A protein surface built largely from β-strands poses a mixed chemical problem. Exposed backbone amides and carbonyls need hydrogen-bond partners in precise positions, while the side chains around them may call for nonpolar cover or an opposite charge. The site examined here, on an AMIN-like domain-containing protein from Lentzea, places aromatic rings, an arginine and aspartates side by side, and the binder addressing it is a 126-residue nanobody.

The target sequence is: MKRFAAALIAVGTALSVVPQAAAAEYAELTNVRTGRHATFDRVVFDLTGGQPQDSASVVAQPENCGSGKPISAPGVEFLEVRLTPADAHGYTGSRNFTTPDLANVRSVVFTCDFEADLSIAIGLGRANAGYRAFFLTSPPRYVVDIDH

The starting nanobody is: QVQLVESGGGLVQAGGSLRLSCAVSGRIFNLSAMGWFRQAPGKEREFVATIKWSDGSTLYADSVKGRFTISRDTAKNMVFLQMNSLKIEDTALYYCAVFSGIYNRPLTDPDTYQYWGQGTQVTVSS

Computed backbone of the complex, before any changes:
């Protein structure tokens, strides 16, 4: 007998709509950490506050968001991640540093920290690397994994 | 905490059909893809089917094309696997997997996915 019960299970018309995304919440970046794993490099952005909205794009050259001027950093291309609303006003580490111990990631460069727009470019040693970017909780953090 | 619960497995004769379901519960942001993987005794986990959450596009392992259909309910964060013309070699523990975030990696690679269910057993008898 064909799955008549499957049609009854599809009576999900009574179930409430689950939002695809929660409203973006303000976050503050407090730390940046990196680590080499067996098949990928990991960059971790430690956060306080809520979860902002994220986006990512690959660019050839990181640029300062205010001036538009290029920022010097090692990389053949850059994965630029953007968090909105967010800032790094309490972050005290370097905003332009190299990562010699990593396999593909070459640098981490802040490109914007202005009017709740926080963006950071990750310099890559090779083009077209696979990647994942995602939030974790406990503690709050934004994680970027770059394939070797 | 994100949790994935599979259901719909069981014992079925070759040539028969089953429908698997997977529900995601808990707080999830930016759901990007849901998929099905399977593991037979003594074998590595292998890709079965996946669906991209943004546009509903699908990808199937060659071994299941034309027999299995993946579908989704975006309102409930559910994915389904309709399995028709089942064969003995389809016997396996079937896992639901989800990725929530931005990616540029193959959806056929289990390392793309961050959350996994406990699995539901499908046993196909002759």
């Amino acid at each position: 007998m064909k799955r008549f019960a499957a049609a009854l299970i599809a009576v999900g018309t009574a179930l409430s709509v689950v939002p695809q995304a929660a409203a973006a919440e303000y976050a503050e970046l407090t730390n940046v950490r990196t680590g080499r794993h067996a098949t990928f490099d990991r960059v971790v952005f430690d956060l306080t506050g809520g979860q902002p909205q994220d986006s990512a794009s690959v660019v050839a050259q990181p640029e300062n968001c205010g001036s538009g001027k290029p920022i010097s950093a090692p990389g053949v291309e850059f994965l630029e991640v953007r968090l909105t609303p967010a800032d790094a006003h309490g972050y005290t580490g370097s905003r332009n540093f190299t990562t010699p111990d990593l396999a593909n990631v070459r640098s981490v460069v802040f490109t914007c920290d202005f009017e709740a727009d926080l963006s950071i470019a990750i310099g890559l040693g090779r083009a077209n690397a696979g990647y994942r970017a995602f939030f974790l909780t406990s503690p709050p953090r934004y994680v970027v994994d770059i394939d070797h | 905490q994100v949790q994935l619960v599979e259901s719909g497995g069981g014992l079925v004769q070759a040539g028969g059909s089953l429908r698997l379901s997977c529900a995601v519960s808990g707080r999830i942001f930016n759901l990007s893809a849901m998929g099905w993987f399977r593991q037979a005794p003594g074998k590595e986990r292998e890709f079965v089917a996946t669906i991209k959450w943004s546009d509903g596009s699908t990808l199937y392992a060659d071994s299941v094309k034309g027999r299995f259909t993946i579908s989704r309910d975006t309102a409930k964060n559910m994915v389904f696997l309709q399995m028709n013309s089942l064969k003995i070699e389809d016997t396996a523990l079937y896992y639901c997997a989800v990725f929530s975030g931005i990616y540029n990696r193959p959806l056929t690679d289990p390392d793309t996915y961050q959350y996994w269910g406990q699995g539901t057993q499908v046993t196909v008898s002759s």

Residues are numbered sequentially along each chain, without an antibody numbering scheme. All structures and effects below come from prediction rather than measurement, and real binding may differ.

At the outset, nanobody CDR3 runs along a target strand, with I102 and N104 pairing backbone to backbone with target A133 and Y131. Nanobody F99 rests against target R132 and F134, R105 forms a salt bridge with target D147, and the backbones of D111 and T112 hydrogen-bond to target R132. In CDR1, F29 contacts target A22 and Q51, and N30 hydrogen-bonds to target D54. Each mutant is made from the best design so far, called the parent, and compared with it.

The CDR3 mutant N104G/T112L ranks far worse. Both positions keep their backbone hydrogen bonds, but glycine has no side chain to lay against target Y131. Elsewhere, nanobody F99 loses contact with target F134, and R105 trades its packing on target R132 for a close approach of like charges. Backbone bonding alone appears insufficient.

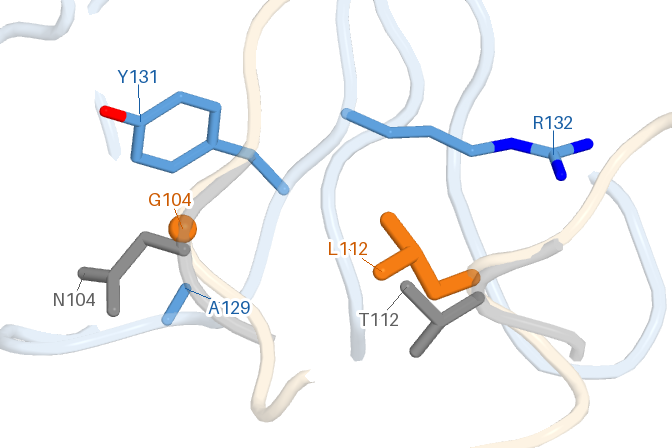
N104G and T112L near target A129, Y131 and R132, with old side chains gray, new ones orange and target residues blue. Throughout, dashed lines are the polar contacts of just the one model drawn; some don't hold up in repeat predictions, and the text doesn't count them.

Y103M with N104H, also in CDR3, is predicted to strengthen binding. Methionine settles against target R132, which the tyrosine only grazed, while histidine preserves both the backbone bond and the side-chain contact with target Y131. The flexible methionine or the flat imidazole may fit more closely, but their contributions are not separated. This mutant becomes the parent.

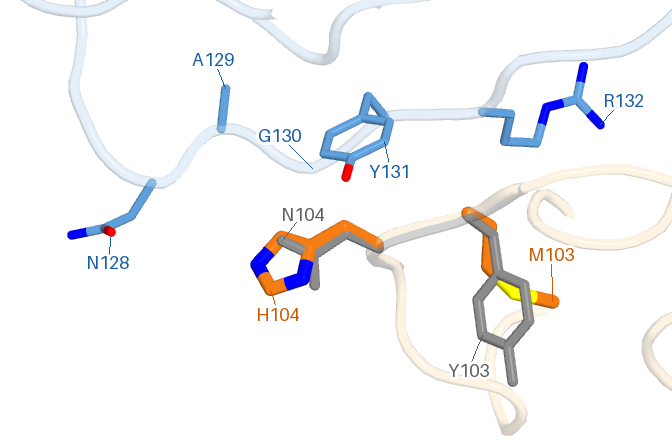
N104H and Y103M beside target G130, Y131 and R132.

Combining R105I and D111W gives a far inferior design by the score, with no reliable bound arrangement. In the parent, R105 lies along target G130, Y131 and R132 and pairs with D147, an ionic interaction that isoleucine cannot make. Tryptophan meanwhile adds bulk and removes a negative charge where the CDR3 backbone meets target R132.

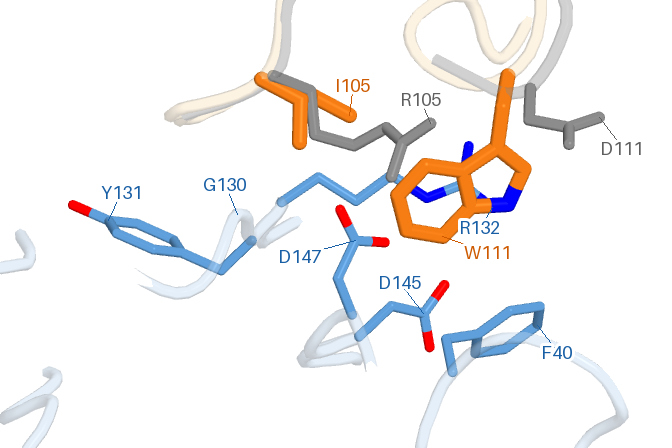
R105I and D111W with target G130, Y131, R132 and D147.

N30D with Y113H is predicted to diminish binding greatly, and the model cannot place the nanobody with confidence. The CDR1 change turns an amide that hydrogen-bonds to target D54 into a carboxylate, which would plausibly repel it. Y113 only brushes target R132 in the parent, although its replacement may contribute too.

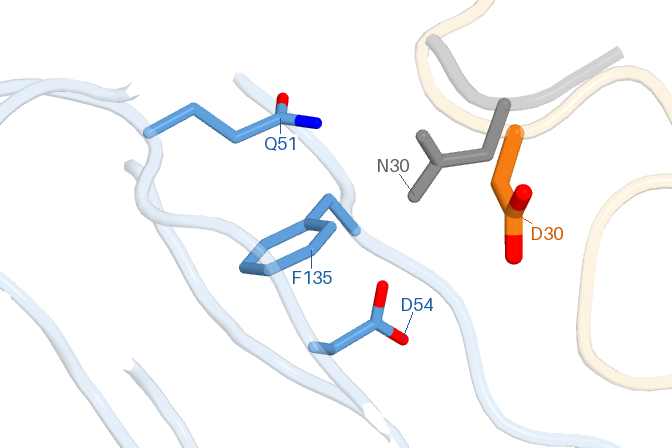
N30D, overlaid on the parent's pose, near target Q51, D54 and F135.

The pair F29L and G101K ranks far worse, again without a dependable complex. Leucine removes the CDR1 ring that lies against target Q51. G101, in CDR3, sits just at the edge of contact with target A133 and F134, where a long, positive lysine could crowd the strand or repel nearby R132.

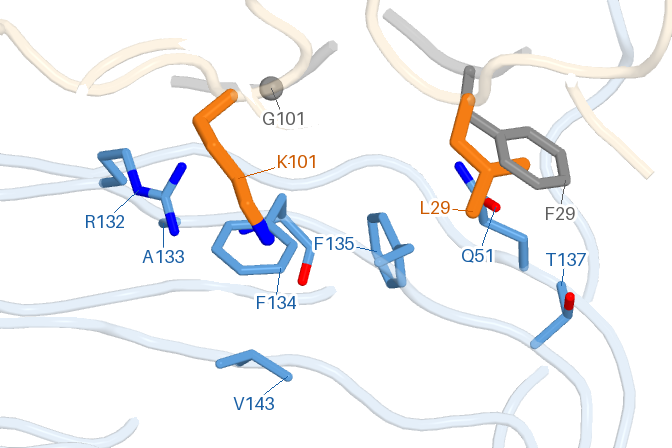
F29L and G101K, overlaid on the parent's pose, near target Q51, R132, A133 and F134.

S100G together with the reversion M103Y is predicted to boost binding. Position 100 remains in marginal contact with target F134, and tyrosine gives up methionine's packing on target R132. Further along CDR3, Y113 gains a backbone hydrogen bond to target R132, while Q114 loses its packing on target F134. Glycine may let the loop settle differently, though this is an inference. The mutant becomes the parent, carrying G100, Y103 and H104.

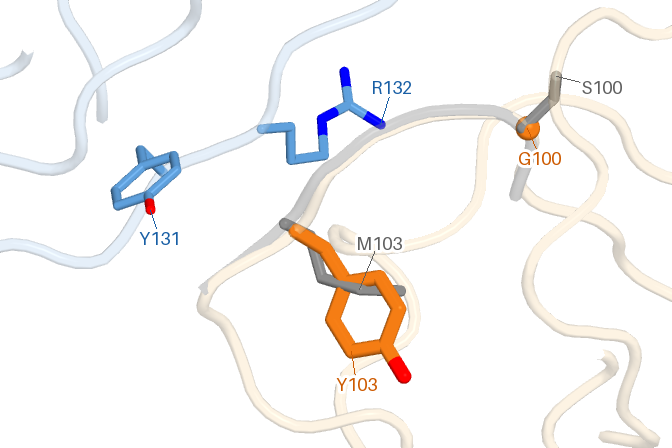
M103Y and S100G with target Y131 and R132.

By the score, F29W/Y115R is inferior. In this parent, nanobody F29 nestles against target Q51, F135 and T137, whereas the larger indole touches A22 and Q51, suggesting a poorer fit beside F135. At the end of CDR3, arginine fails to keep even the light contact that Y115 makes with target L136.

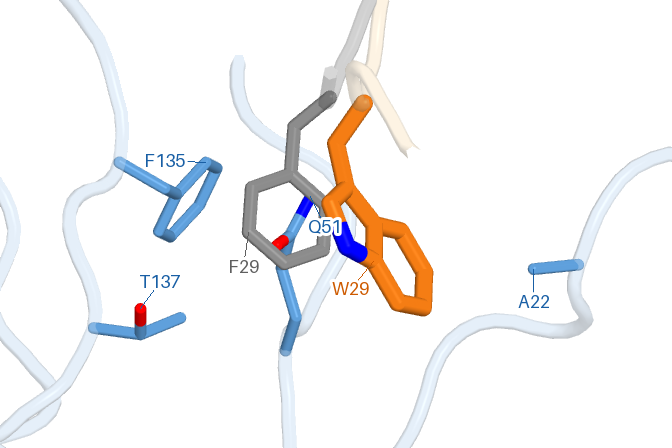
F29W among target A22, Q51, F135 and T137.

Changing G101I and I102Y together is predicted to weaken binding severely and leaves the docking uncertain. Nanobody I102 ordinarily covers target D54, S55 and A56 while its backbone pairs with target A133. Enlarging it and putting a β-branched residue next door may prevent the close approach that this pairing requires.

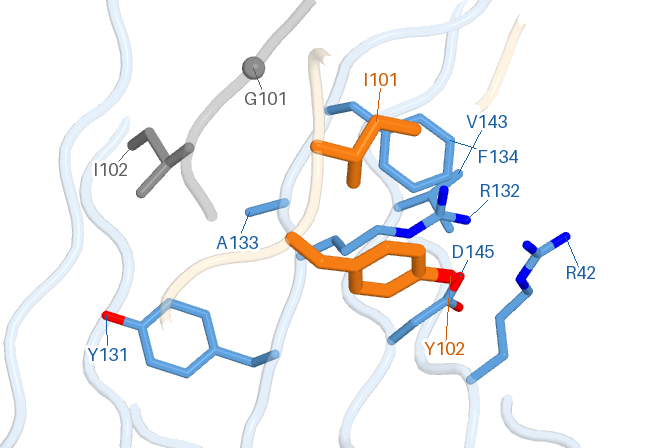
I102Y and G101I, overlaid on the parent's pose, near target R132, A133 and F134.

The double tryptophan mutant H104W/Q114W ranks far below the parent and yields no trustworthy complex. One indole replaces the imidazole against target Y131, and the other replaces a CDR3 glutamine that skims target R132 and F134 through L136. Either may be too bulky for its surroundings.

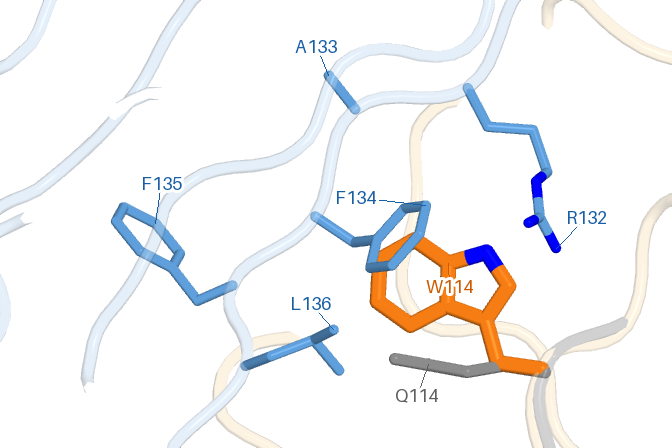
Q114W, overlaid on the parent's pose, beside target R132 through L136.

F99I with H104N is far inferior by the score. Asparagine keeps the interactions with target Y131, adds hydrogen bonds to the target backbone at A129 and Y131, and touches G130. However, isoleucine retains only target R132, losing F134, and nanobody R105 loses packing against target Y131, R132 and D147. The added polar contacts apparently cannot offset the loss of packing.

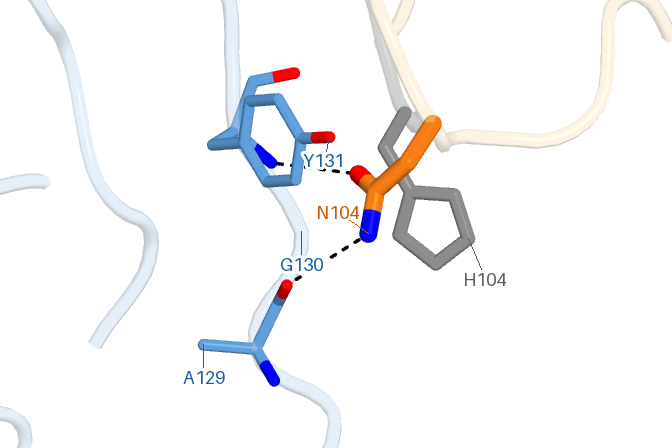
H104N beside target A129, G130 and Y131.

A large drop in binding is predicted for N30F/F99L. Neither new residue holds a consistent contact, so the CDR1 hydrogen bond to target D54 and the CDR3 ring against target R132 and F134 both disappear. Nanobody R105 loses packing on target R132 and D147, and T112 its bond to R132. Nanobody Q114 and Y115 do gain contact with target F134 and L136, respectively. As with isoleucine, an aliphatic residue at 99 seems a poor substitute for phenylalanine.

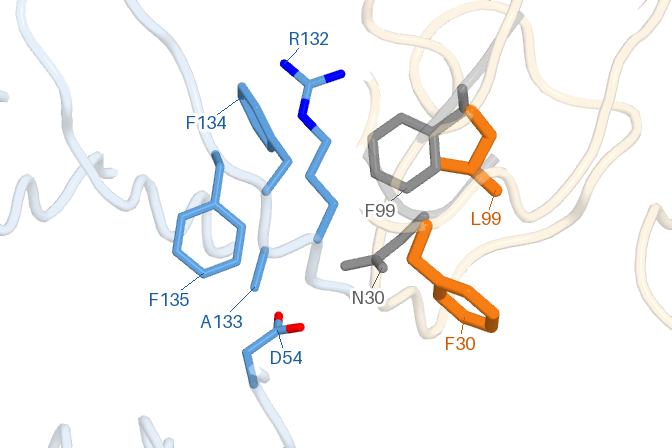
N30F and F99L near target D54, R132 and F134.

F29L paired with H104D ranks worse. Leucine, like tryptophan before it, contacts target A22 and Q51 but leaves F135 and T137. Aspartate keeps both interactions with target Y131, while nanobody Y113 loses its bond to target R132. Since F29L still permits a defined complex here, lysine at 101 is the likelier cause of the earlier uncertain docking, although the parents and accompanying changes differ.

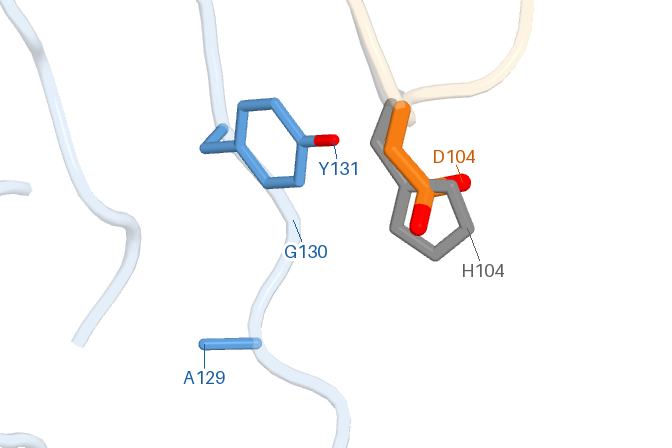
H104D beside target A129, G130 and Y131.

For H104L/R105Y, the prediction is much weaker binding, with no convincing placement on the target. Leucine replaces the polar ring against target Y131, and tyrosine cannot reproduce the salt bridge to target D147. This outcome echoes that of the R105I mutant and suggests a need for arginine, though neither mutant isolates it.

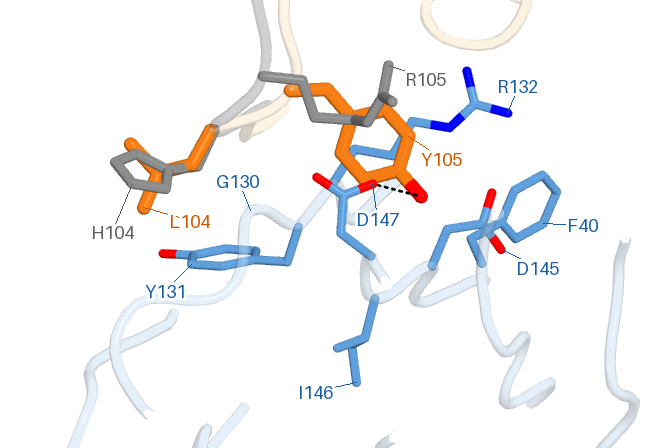
R105Y and H104L near target G130, Y131, R132 and D147.

The mutant R27L/H104V is predicted to diminish binding sharply. Position 27, in CDR1, has no stable target contact with either residue, and valine maintains the backbone bond and packing with target Y131. The only recognizable loss is the bond from nanobody Y113 to target R132, so the contacts hardly explain the size of the effect.

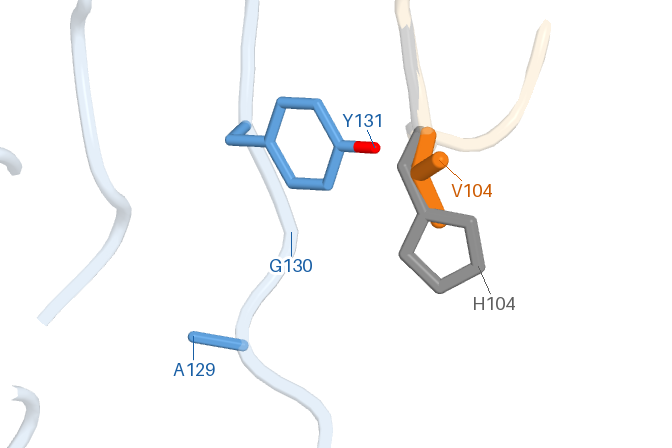
H104V beside target A129, G130 and Y131.

T112I and Y113E together rank far worse, and the bound geometry becomes unreliable. Both CDR3 positions engage target R132 through backbone atoms, which the changes leave chemically intact. Their side chains may therefore help to shape the loop, a role that a glutamate's potential attraction to the arginine would not replace.

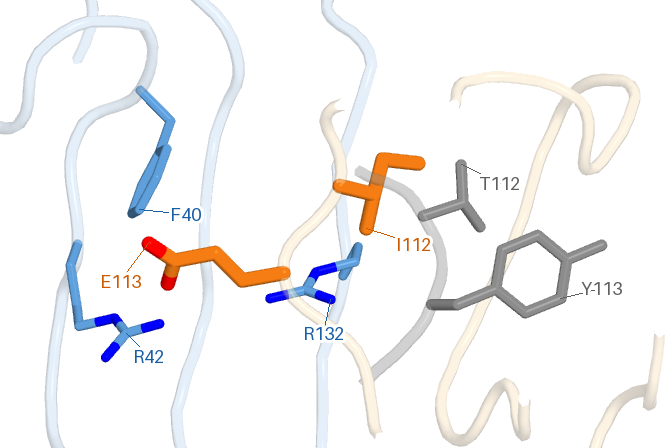
Y113E and T112I, overlaid on the parent's pose, near target F40, R42 and R132.

The best design overall is thus the parent produced by S100G/M103Y. It differs from the start only by S100G and N104H, ranks far better, and has a confidently predicted interface.

Its sequence is: QVQLVESGGGLVQAGGSLRLSCAVSGRIFNLSAMGWFRQAPGKEREFVATIKWSDGSTLYADSVKGRFTISRDTAKNMVFLQMNSLKIEDTALYYCAVFGGIYHRPLTDPDTYQYWGQGTQVTVSS

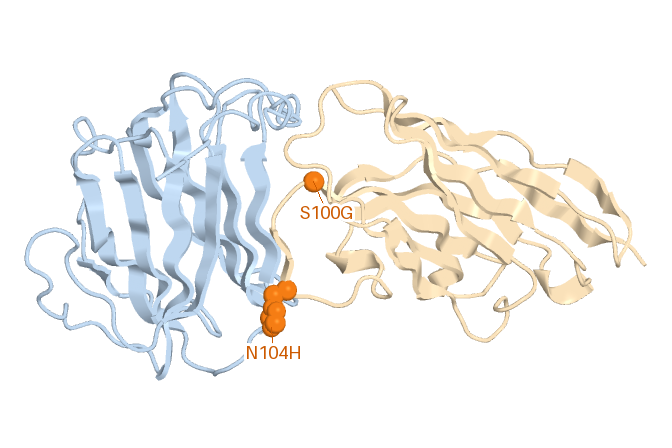
The whole final complex, with the target pale blue, the nanobody pale orange and side chains that differ from the start as orange spheres.

The predictions favor a CDR3 that pairs with the target backbone through I102 and H104 and surrounds target R132 with the backbone groups of D111, T112 and Y113. Around this core, they favor phenylalanine at 99 against target R132 and F134, isoleucine at 102 over target D54 to A56, histidine at 104 against target Y131, and arginine at 105 to pair with target D147. Glycines at 100 and 101 appear to suit the loop's close approach. In CDR1, the preference is for phenylalanine at 29 beside target Q51, F135 and T137, and a neutral hydrogen-bonding amide at 30.

Because every mutant carries paired changes, these assignments remain inferences. Taken together, they argue against adding bulk along the paired strand, exchanging either phenylalanine for an aliphatic residue, removing the charge at 105, or placing a carboxylate opposite target D54.